# Antibody Fv designs against a GntR-family regulatory protein

The target is a GntR-family regulatory protein from Micromonospora.

Target sequence: MPIPPTMAELVDDHIRRIEEGEWSPGTQLPAAHVMADEYNVSLSTINRAWATLRKRGVLVGRPGRGVFVAER

Starting Fv, numbered sequentially along each chain: VH: QVQLLQSGAELVRPGSSVKISCKASGYNFIFRRMHWVKQRPGQGLEWIGQIKNRNGETHYNGNFRDKATLTADKSSSTAYMHLSSLTSEDSAVYFCARARVDSGALYYWGQGTLVTVSA VL: DIQMTQSPASLSVSVGETVTITCRASENIGNLLIWYQQKQGKSPQLLVYAASNLKDGVPSRFSGSGSGTQYSLKINSLQSEDFGSYYCQHSYNKPSTFGAGTKLEIK

Folding the sequences together gives this model.
Amino acid sequence: MPIPPTMAELVDDHIRRIEEGEWSPGTQLPAAHVMADEYNVSLSTINRAWATLRKRGVLVGRPGRGVFVAER
Amino acid sequence: QVQLLQSGAELVRPGSSVKISCKASGYNFIFRRMHWVKQRPGQGLEWIGQIKNRNGETHYNGNFRDKATLTADKSSSTAYMHLSSLTSEDSAVYFCARARVDSGALYYWGQGTLVTVSA
Amino acid sequence: DIQMTQSPASLSVSVGETVTITCRASENIGNLLIWYQQKQGKSPQLLVYAASNLKDGVPSRFSGSGSGTQYSLKINSLQSEDFGSYYCQHSYNKPSTFGAGTKLEIK
Repeated sequence: MPIPPTMAELVDDHIRRIEEGEWSPGTQLPAAHVMADEYNVSLSTINRAWATLRKRGVLVGRPGRGVFVAER
Repeated sequence: QVQLLQSGAELVRPGSSVKISCKASGYNFIFRRMHWVKQRPGQGLEWIGQIKNRNGETHYNGNFRDKATLTADKSSSTAYMHLSSLTSEDSAVYFCARARVDSGALYYWGQGTLVTVSA
Repeated sequence: DIQMTQSPASLSVSVGETVTITCRASENIGNLLIWYQQKQGKSPQLLVYAASNLKDGVPSRFSGSGSGTQYSLKINSLQSEDFGSYYCQHSYNKPSTFGAGTKLEIK
């Protein structure tokens, strides 16, 4: 079993994907369950990482639409 | 900056095998998958398979199931593809590439490794 | 496996013209259609993902469209740096497959 990533590692990796252009400003992220599978972590762990990223202004929630990369 | 650096060209005999490396830098290798693509001259592109670097989980194109074996070495941030029982049909350029999670789009590519199978 | 039928196989055009390249999938691929540009001797480069999203840095003269089984890449006001080969790919299921390619030559 791989060692679980820390919350800091998950947050940093999301920011890195945005910097690399995997997700452009204003675009929607994959569903939380897809990212949970990608990182081999629980859905709740992804939701906590995304909450941290929203608090930092990196992501924004759109009710009924999903989670998006913040505009520049 | 993201870089995928592949091993050099190979000239090999039929029936032998070859192992191609793809060293990743500029990102956290274990949080990504690595894809492999074949390009024969005049034949276009063919998806070989993928590996999830974190746990070694693989999926192969059925055409390559008995031809290619994908592995990843987390300590060196290097993905490998082993090609066995080589024939002239295996002469091609082979690319490693990194995909977007949701769309599967291959947006970082290695420089390619030419494999020539010659009698 | 899903087959991707790409057309035309080749095209010779002048700078400033508008070009459309098409891909037809043998079954619905849910807009998981990707376009690449490949210059001779180089690795493919991503242009469009999810049918219509331009990768950051791709000039706005490129656009992708389509749904279901029919998809297109359009290049408005062609520039000399746009010559090369173009490939479509689906990522709807495994195996992912590519179109046969379109070689775009500048007159």

None of these binders has been made or assayed, so all structures and effects on binding are predictions.

## 1. Heavy 31, 52 and 54

The first mutant combines heavy Phe31→Trp, Lys52→Asn and Arg54→Tyr, and is predicted to weaken binding greatly. In the starting design, Phe31 of CDR-H1 rests against target Pro5, Glu9, Asp13 and Tyr39. In CDR-H2, Lys52 forms a salt bridge with target Asp37, and Arg54 hydrogen-bonds to the backbone of target Ile3 and Tyr39. The mutant cannot be placed reliably, so lost charge and added bulk are both possible causes. The starting design remains the running best.

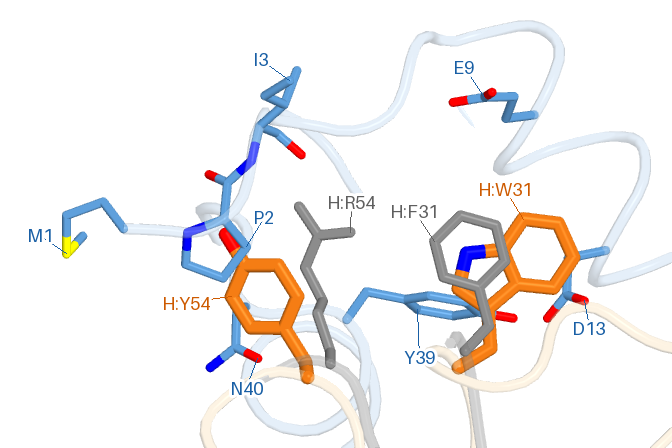
Heavy Phe31→Trp and Arg54→Tyr laid onto the earlier pose near target Pro2, Glu9, Asp13 and Tyr39, with old side chains gray, new ones orange and target residues blue. Only one of the repeated predictions is pictured each time, with dashes for its possible hydrogen bonds; only those that persist from model to model count as bonds in the text.

## 2. Heavy 27, 54 and 106

Heavy Tyr27→Asp, Arg54→Ile and Leu106→Phe are together predicted to strengthen binding. Ile54 gives up the arginine's backbone hydrogen bonds and its packing on target Pro2 and Pro5, but still lies against target Asn40. Position 27 only grazes target Arg16 and Glu20 in either form, and position 106 makes no lasting contact. Heavy Asn28 gains a hydrogen bond to target Asp13, while heavy Arg98 loses its salt bridge with target Glu20. No single replacement can be credited, and all three enter the running best.

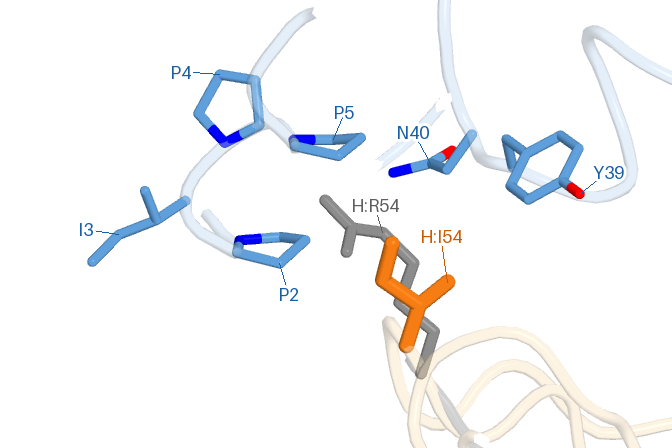
Heavy Arg54→Ile with target Pro2, Pro5, Tyr39 and Asn40.

## 3. Heavy 32

On its own, heavy Arg32→Ile is predicted to weaken binding sharply. This CDR-H1 arginine pairs with Asp13 and Glu20 on a target helix and packs against target Arg17 despite their like charges. Isoleucine is short and uncharged, and the mutant has no dependable pose. The likely inference is that this acidic surface needs a long, positive side chain. Arg32 stays.

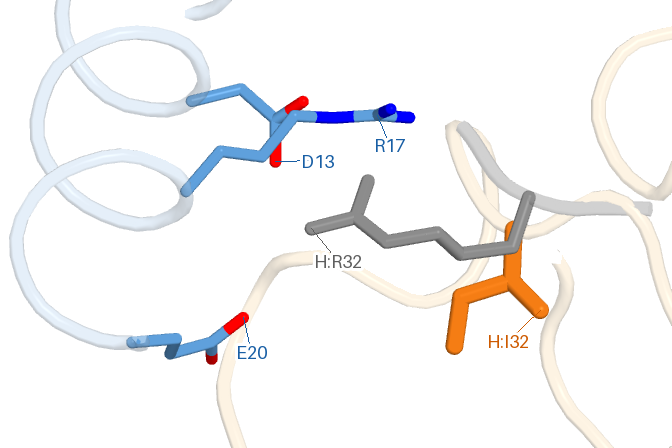
Heavy Arg32→Ile with target Asp13, Arg17 and Glu20.

## 4. Heavy 28 and 101, light 94

Heavy Asn28→Thr and Val101→Gly, with light Lys94→Arg, are predicted to weaken binding substantially. Gly101 in CDR-H3 keeps the backbone hydrogen bond to target Glu22 but loses the valine's packing on target Pro30 and Glu38. Thr28 hydrogen-bonds to target Asp13 and Arg16, and light 94 stays off the interface. Bonds from heavy Phe31, Arg32 and Arg100 also disappear. Removing the valine side chain may loosen the fit, although this is not isolated. The mutant is dropped.

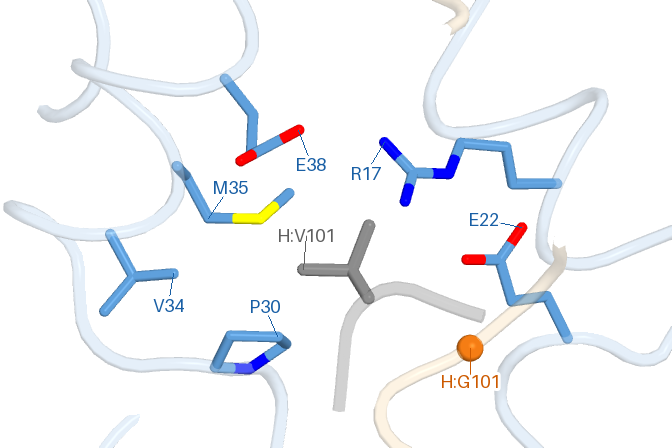
Heavy Val101→Gly with target Glu22, Pro30 and Glu38.

## 5. Heavy 30

Heavy Ile30→Val is predicted to leave binding essentially unchanged. Neither side chain at this CDR-H1 position touches the target consistently, which plausibly explains why losing one carbon matters little. The running best keeps Ile30.

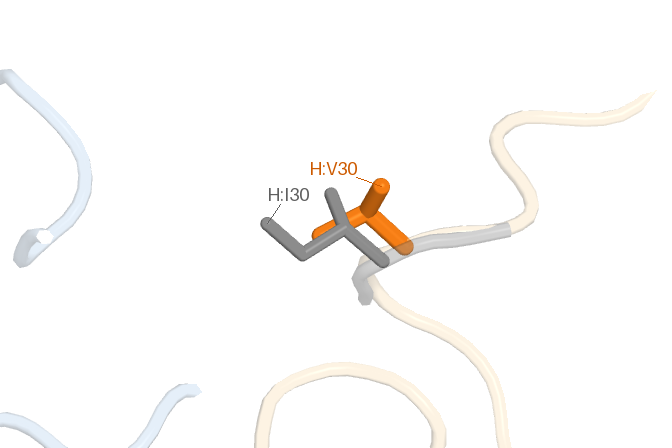
Heavy Ile30→Val, with no target residue near enough to draw.

## 6. Heavy 26, 33 and 52

With heavy Gly26→Ser, Arg33→Asn and Lys52→Arg, binding is predicted to weaken greatly. Gly26 is peripheral, but Arg33 forms salt bridges with Asp37 and Glu38 on another target helix, where Lys52 also binds. Asparagine lacks both the charge and the reach of Arg33, which may be the main cost. No reliable pose is available to support this, and nothing is carried forward.

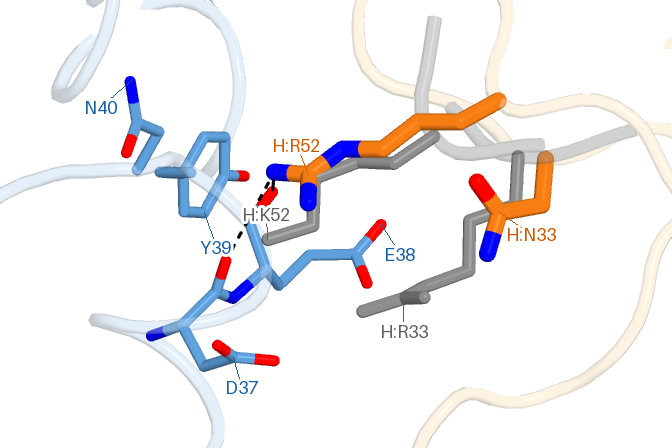
Heavy Lys52→Arg and Arg33→Asn with target Asp37 and Glu38.

## 7. Heavy 33, 52 and 55

Heavy Arg33→Lys, Lys52→Ser and Asn55→Gln are predicted to weaken binding by a wide margin. Lysine keeps the charge at 33 but lacks arginine's broad hydrogen-bonding tip, and serine removes the charge that position 52 offers target Asp37. Asn55 only brushes target Pro2 and Asn40. The mutant's placement is uncertain, so disrupted pairing with target Asp37 and Glu38 is only an inference. The running best stands.

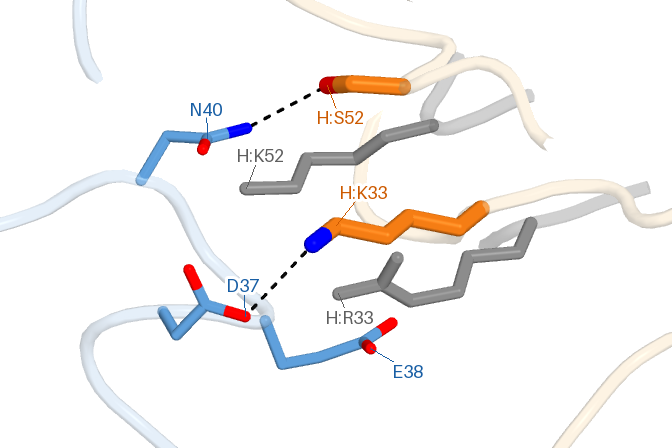
Heavy Arg33→Lys and Lys52→Ser with target Asp37, Glu38 and Asn40.

## 8. Heavy 102

The single replacement heavy Asp102→Ser is predicted to strengthen binding. Asp102 in CDR-H3 lies against target Pro30, whereas serine only skims that residue and target Trp23. Heavy Asn28 gains packing on target Arg16, and heavy Arg100 loses its hydrogen bond to the backbone of target Glu22. These contacts do not clearly explain the gain. A small neutral group may suit a nonpolar spot near target Glu22 better than an unpaired negative charge. Ser102 joins the running best.

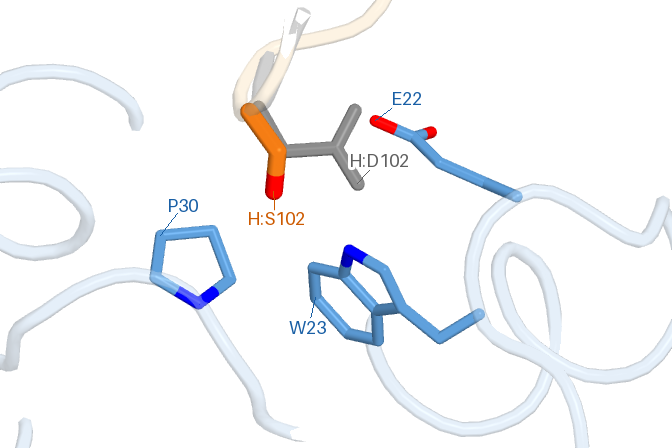
Heavy Asp102→Ser with target Glu22, Trp23 and Pro30.

## 9. Heavy 27 and 102, light 30

Two reversions, heavy Asp27→Tyr and Ser102→Asp, combined with light Gly30→Asn, are predicted to weaken binding. Both heavy positions touch the target only faintly, and light 30 makes no stable contact. Heavy Asn28 loses its hold on target Asp13 and Arg16, although heavy Val2, Gly26 and Arg98 gain contacts around target Arg16 and Glu20. The result agrees with the preference for serine over aspartate at 102, and the mutant is set aside.

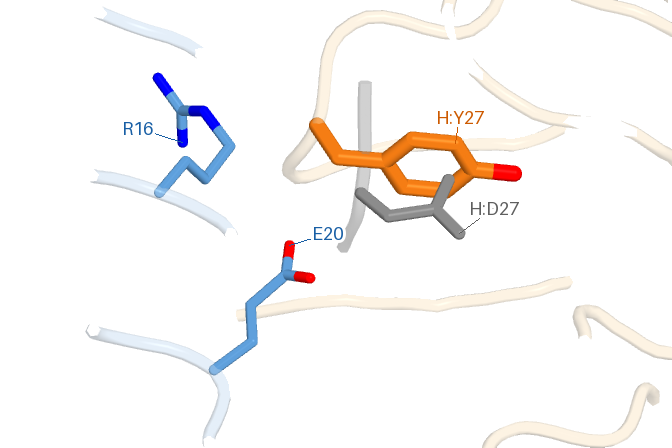
Heavy Asp27→Tyr with target Arg16 and Glu20.

## 10. Heavy 33, 54 and 102

Binding is predicted to weaken with heavy Arg33→Gln, Ile54→Met and Ser102→Thr. Gln33 hydrogen-bonds to target Glu38 in place of the arginine's salt bridges. Met54 adds target Tyr39 to the Pro5 and Asn40 contacts that isoleucine makes in the running best. Thr102 remains marginal, and heavy Val101 loses its packing on target Pro30. A neutral amide is probably a poor substitute for Arg33, though the effects cannot be separated. None is kept.

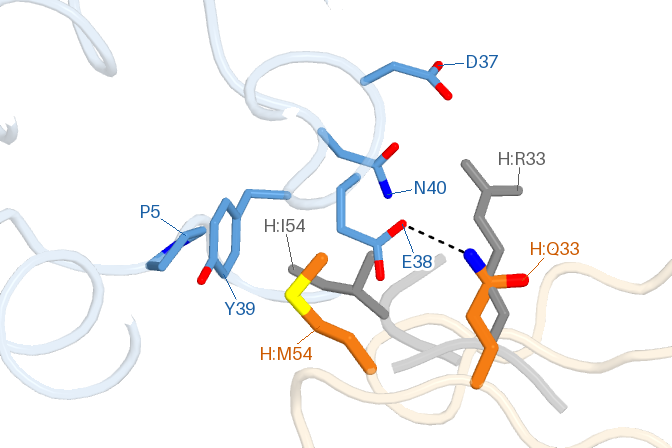
Heavy Ile54→Met and Arg33→Gln with target Pro5, Asp37, Glu38 and Tyr39.

## 11. Heavy 54

Heavy Ile54→His alone is predicted to weaken binding. Isoleucine packs against Pro5 and Asn40 in the target's loops, while histidine only grazes target Pro2, Ile3 and Asn40. Heavy Asn28 and Arg100 also lose contacts. A branched aliphatic side chain appears to fit here better than a flat, polar ring, and Ile54 is retained.

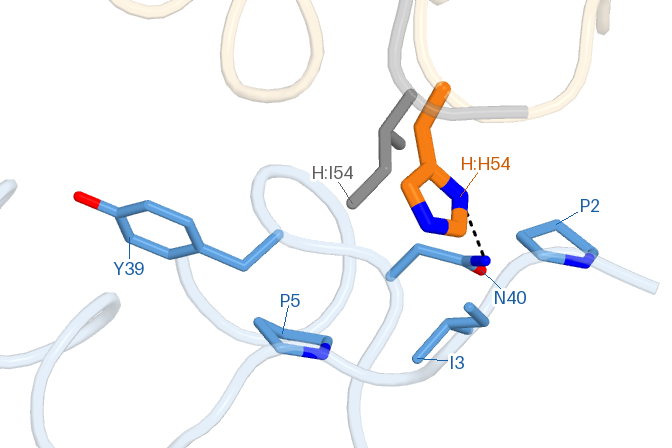
Heavy Ile54→His with target Pro2, Ile3, Pro5 and Asn40.

## 12. Heavy 27, 52 and 54

The combination of heavy Asp27→Trp, Lys52→Arg and Ile54→Ser is predicted to weaken binding severely. Arg52 preserves the salt bridge and backbone hydrogen bond to target Asp37, and its packing shifts to target Asn40. Ser54 loses the packing on target Pro5 and Asn40, and Trp27 makes little contact despite its size. The shorter side chain at 54 may contribute, but the contacts do not account for so large a loss. The running best is unchanged.

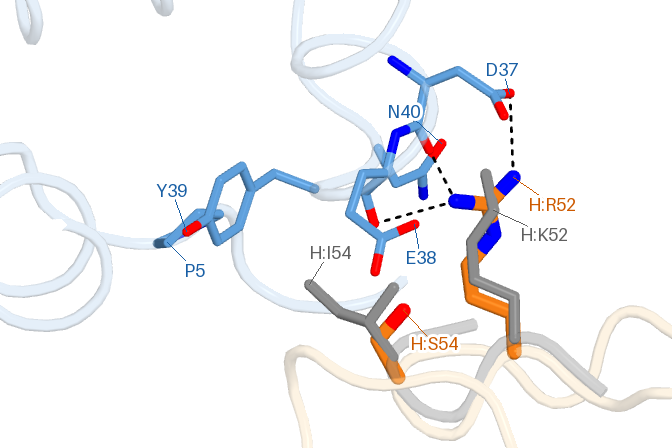
Heavy Lys52→Arg and Ile54→Ser with target Pro5, Asp37 and Asn40.

## 13. Heavy 31, 52 and 100

Heavy Phe31→Lys, Lys52→Tyr and Arg100→Lys are predicted to leave binding far weaker. Lysine replaces the ring that rests on target Pro5 and Tyr39, and tyrosine cannot form a salt bridge with target Asp37. Arg100 of CDR-H3 hydrogen-bonds to the backbone of target Glu20 and Gly21, which lysine might not reproduce. Without a trustworthy pose, any of these could be responsible. The mutant is discarded.

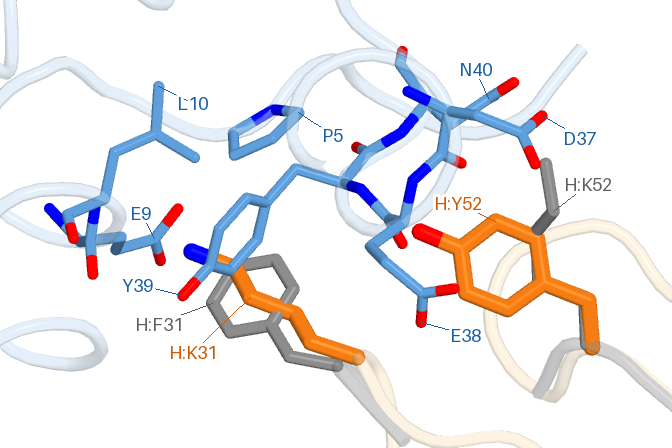
Heavy Phe31→Lys and Lys52→Tyr laid onto the earlier pose near target Pro5, Glu9, Asp37 and Tyr39.

## 14. Heavy 52, 54 and 100

A mutant carrying heavy Lys52→His, Ile54→Ser and Arg100→Ser is predicted to weaken binding. His52 hydrogen-bonds to the backbone of target Glu38 instead of pairing with target Asp37, and Ser54 again loses its packing. Ser100 bonds to the backbone of target Glu22, giving up the arginine's bonds to target Glu20 and Gly21. New contacts from heavy Val2 and Asn28 apparently do not compensate, and no replacement is adopted.

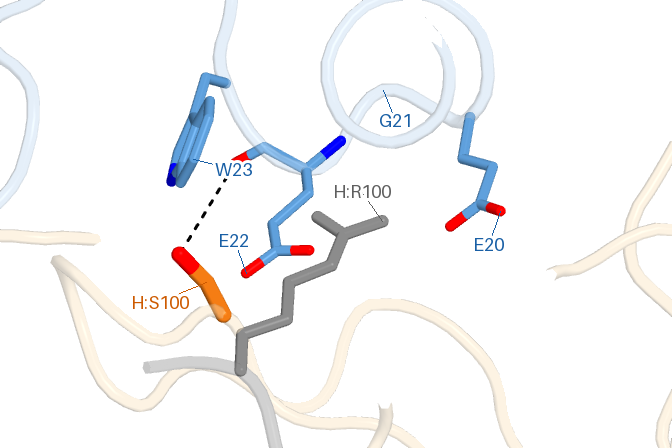
Heavy Arg100→Ser with target Glu20, Gly21, Glu22 and Trp23.

## 15. Heavy 26 and 107, light 30

Heavy Gly26→Arg and Tyr107→Phe, with light Gly30→Asn, are predicted to strengthen binding. Where Gly26 only brushes the target, Arg26 hydrogen-bonds to target Arg16 through its backbone, so the bond does not itself require arginine. The other two positions make no persistent contact before or after. Target Glu20 switches its salt bridge from heavy Arg32 to heavy Arg98, and Arg32 now sits near the like charge of target Arg16. A small shift in fit may underlie the gain, but its source is unresolved. All three enter the running best.

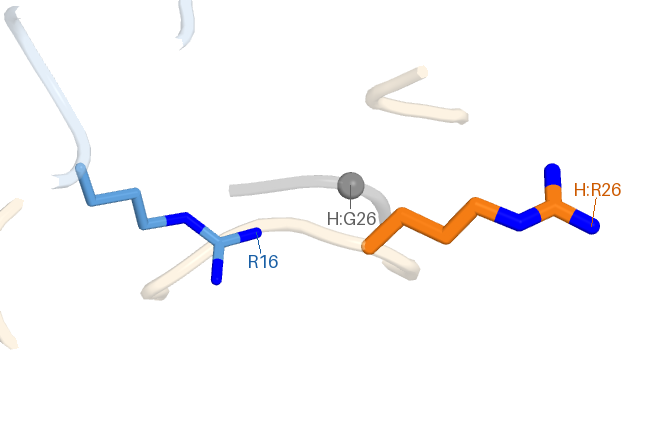
Heavy Gly26→Arg with target Arg16.

## 16. Heavy 100 and 101, light 92

Heavy Arg100→Pro and Val101→Gly, with light Tyr92→Phe, are predicted to weaken binding greatly. Pro100 still packs against target Glu22 but cannot donate a hydrogen bond to the backbone of target Glu20. Gly101 loses both its bond to target Glu22 and its packing on target Pro30 and Glu38. Light 92 stays clear of the target, while heavy Phe31, Arg33 and Ile54 each lose a contact. A reshaped CDR-H3 probably disturbs the wider interface, and the mutant is not kept.

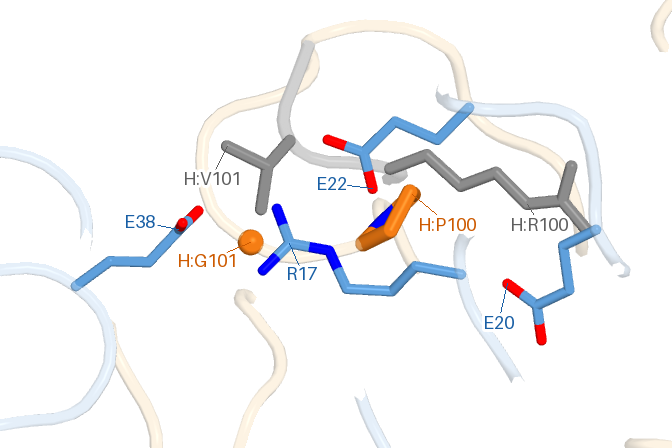
Heavy Val101→Gly and Arg100→Pro, with the old binder laid onto the new pose, near target Arg17, Glu20, Glu22 and Glu38.

## 17. Heavy 28, 101 and 102

With heavy Asn28→Pro, Val101→Thr and Ser102→Asn, binding is predicted to weaken substantially. Pro28 still lies against target Arg16 but loses the hydrogen bond to target Asp13. Thr101, similar to valine in shape but more polar, keeps its contacts with target Glu22 and Glu38 and loses target Pro30. Asn102 only skims target Trp23, and heavy Arg98 no longer pairs with target Glu20. These losses may add up, and the running best stands.

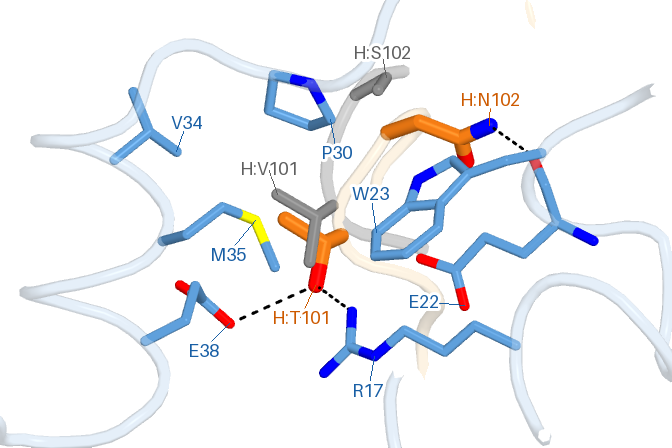
Heavy Val101→Thr and Ser102→Asn with target Glu22, Trp23, Pro30 and Glu38.

## Best design and what the predictions favor

The best design overall is mutant 15, which has a confidently modelled interface and is predicted to bind far more strongly than the starting design. It carries heavy Gly26→Arg, Tyr27→Asp, Arg54→Ile, Asp102→Ser, Leu106→Phe and Tyr107→Phe, and light Gly30→Asn.

Final sequence: VH: QVQLLQSGAELVRPGSSVKISCKASRDNFIFRRMHWVKQRPGQGLEWIGQIKNINGETHYNGNFRDKATLTADKSSSTAYMHLSSLTSEDSAVYFCARARVSSGAFFYWGQGTLVTVSA VL: DIQMTQSPASLSVSVGETVTITCRASENINNLLIWYQQKQGKSPQLLVYAASNLKDGVPSRFSGSGSGTQYSLKINSLQSEDFGSYYCQHSYNKPSTFGAGTKLEIK

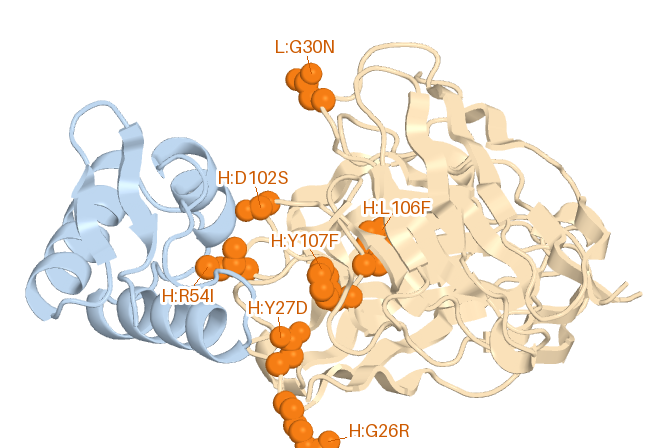
The final complex, with the target pale blue, the binder pale orange and side chains that differ from the start as orange spheres.

The heavy chain carries the interface, and the predictions favor long, positive side chains opposite the target's acidic helices. Heavy Arg32 pairs with target Asp13, heavy Arg98 with target Glu20, heavy Arg33 with target Asp37 and Glu38, and heavy Lys52 with target Asp37. The evidence is most direct for Arg32. Every mutant altering 33 or 52 is predicted to bind more weakly, even with the charge preserved, but each contains other replacements.

Between these charges, the predictions favor nonpolar packing: heavy Phe31 against target Pro5, Leu10 and Tyr39, heavy Ile54 against target Pro5 and Asn40, and heavy Val101 against target Pro30 and Glu38. Hydrogen bonds from heavy Asn28 to target Asp13 and from heavy Arg100 to the backbone of target Glu20 add to this, and small, neutral serine suits heavy 102.

The clearest choices to avoid are isoleucine at heavy 32, histidine at heavy 54 and aspartate at heavy 102. On evidence from combined replacements only, the predictions also disfavor removing the charge at heavy 33 or 52, replacing heavy Phe31, serine at heavy 54, glycine or threonine at heavy 101, and proline at heavy 28 or 100.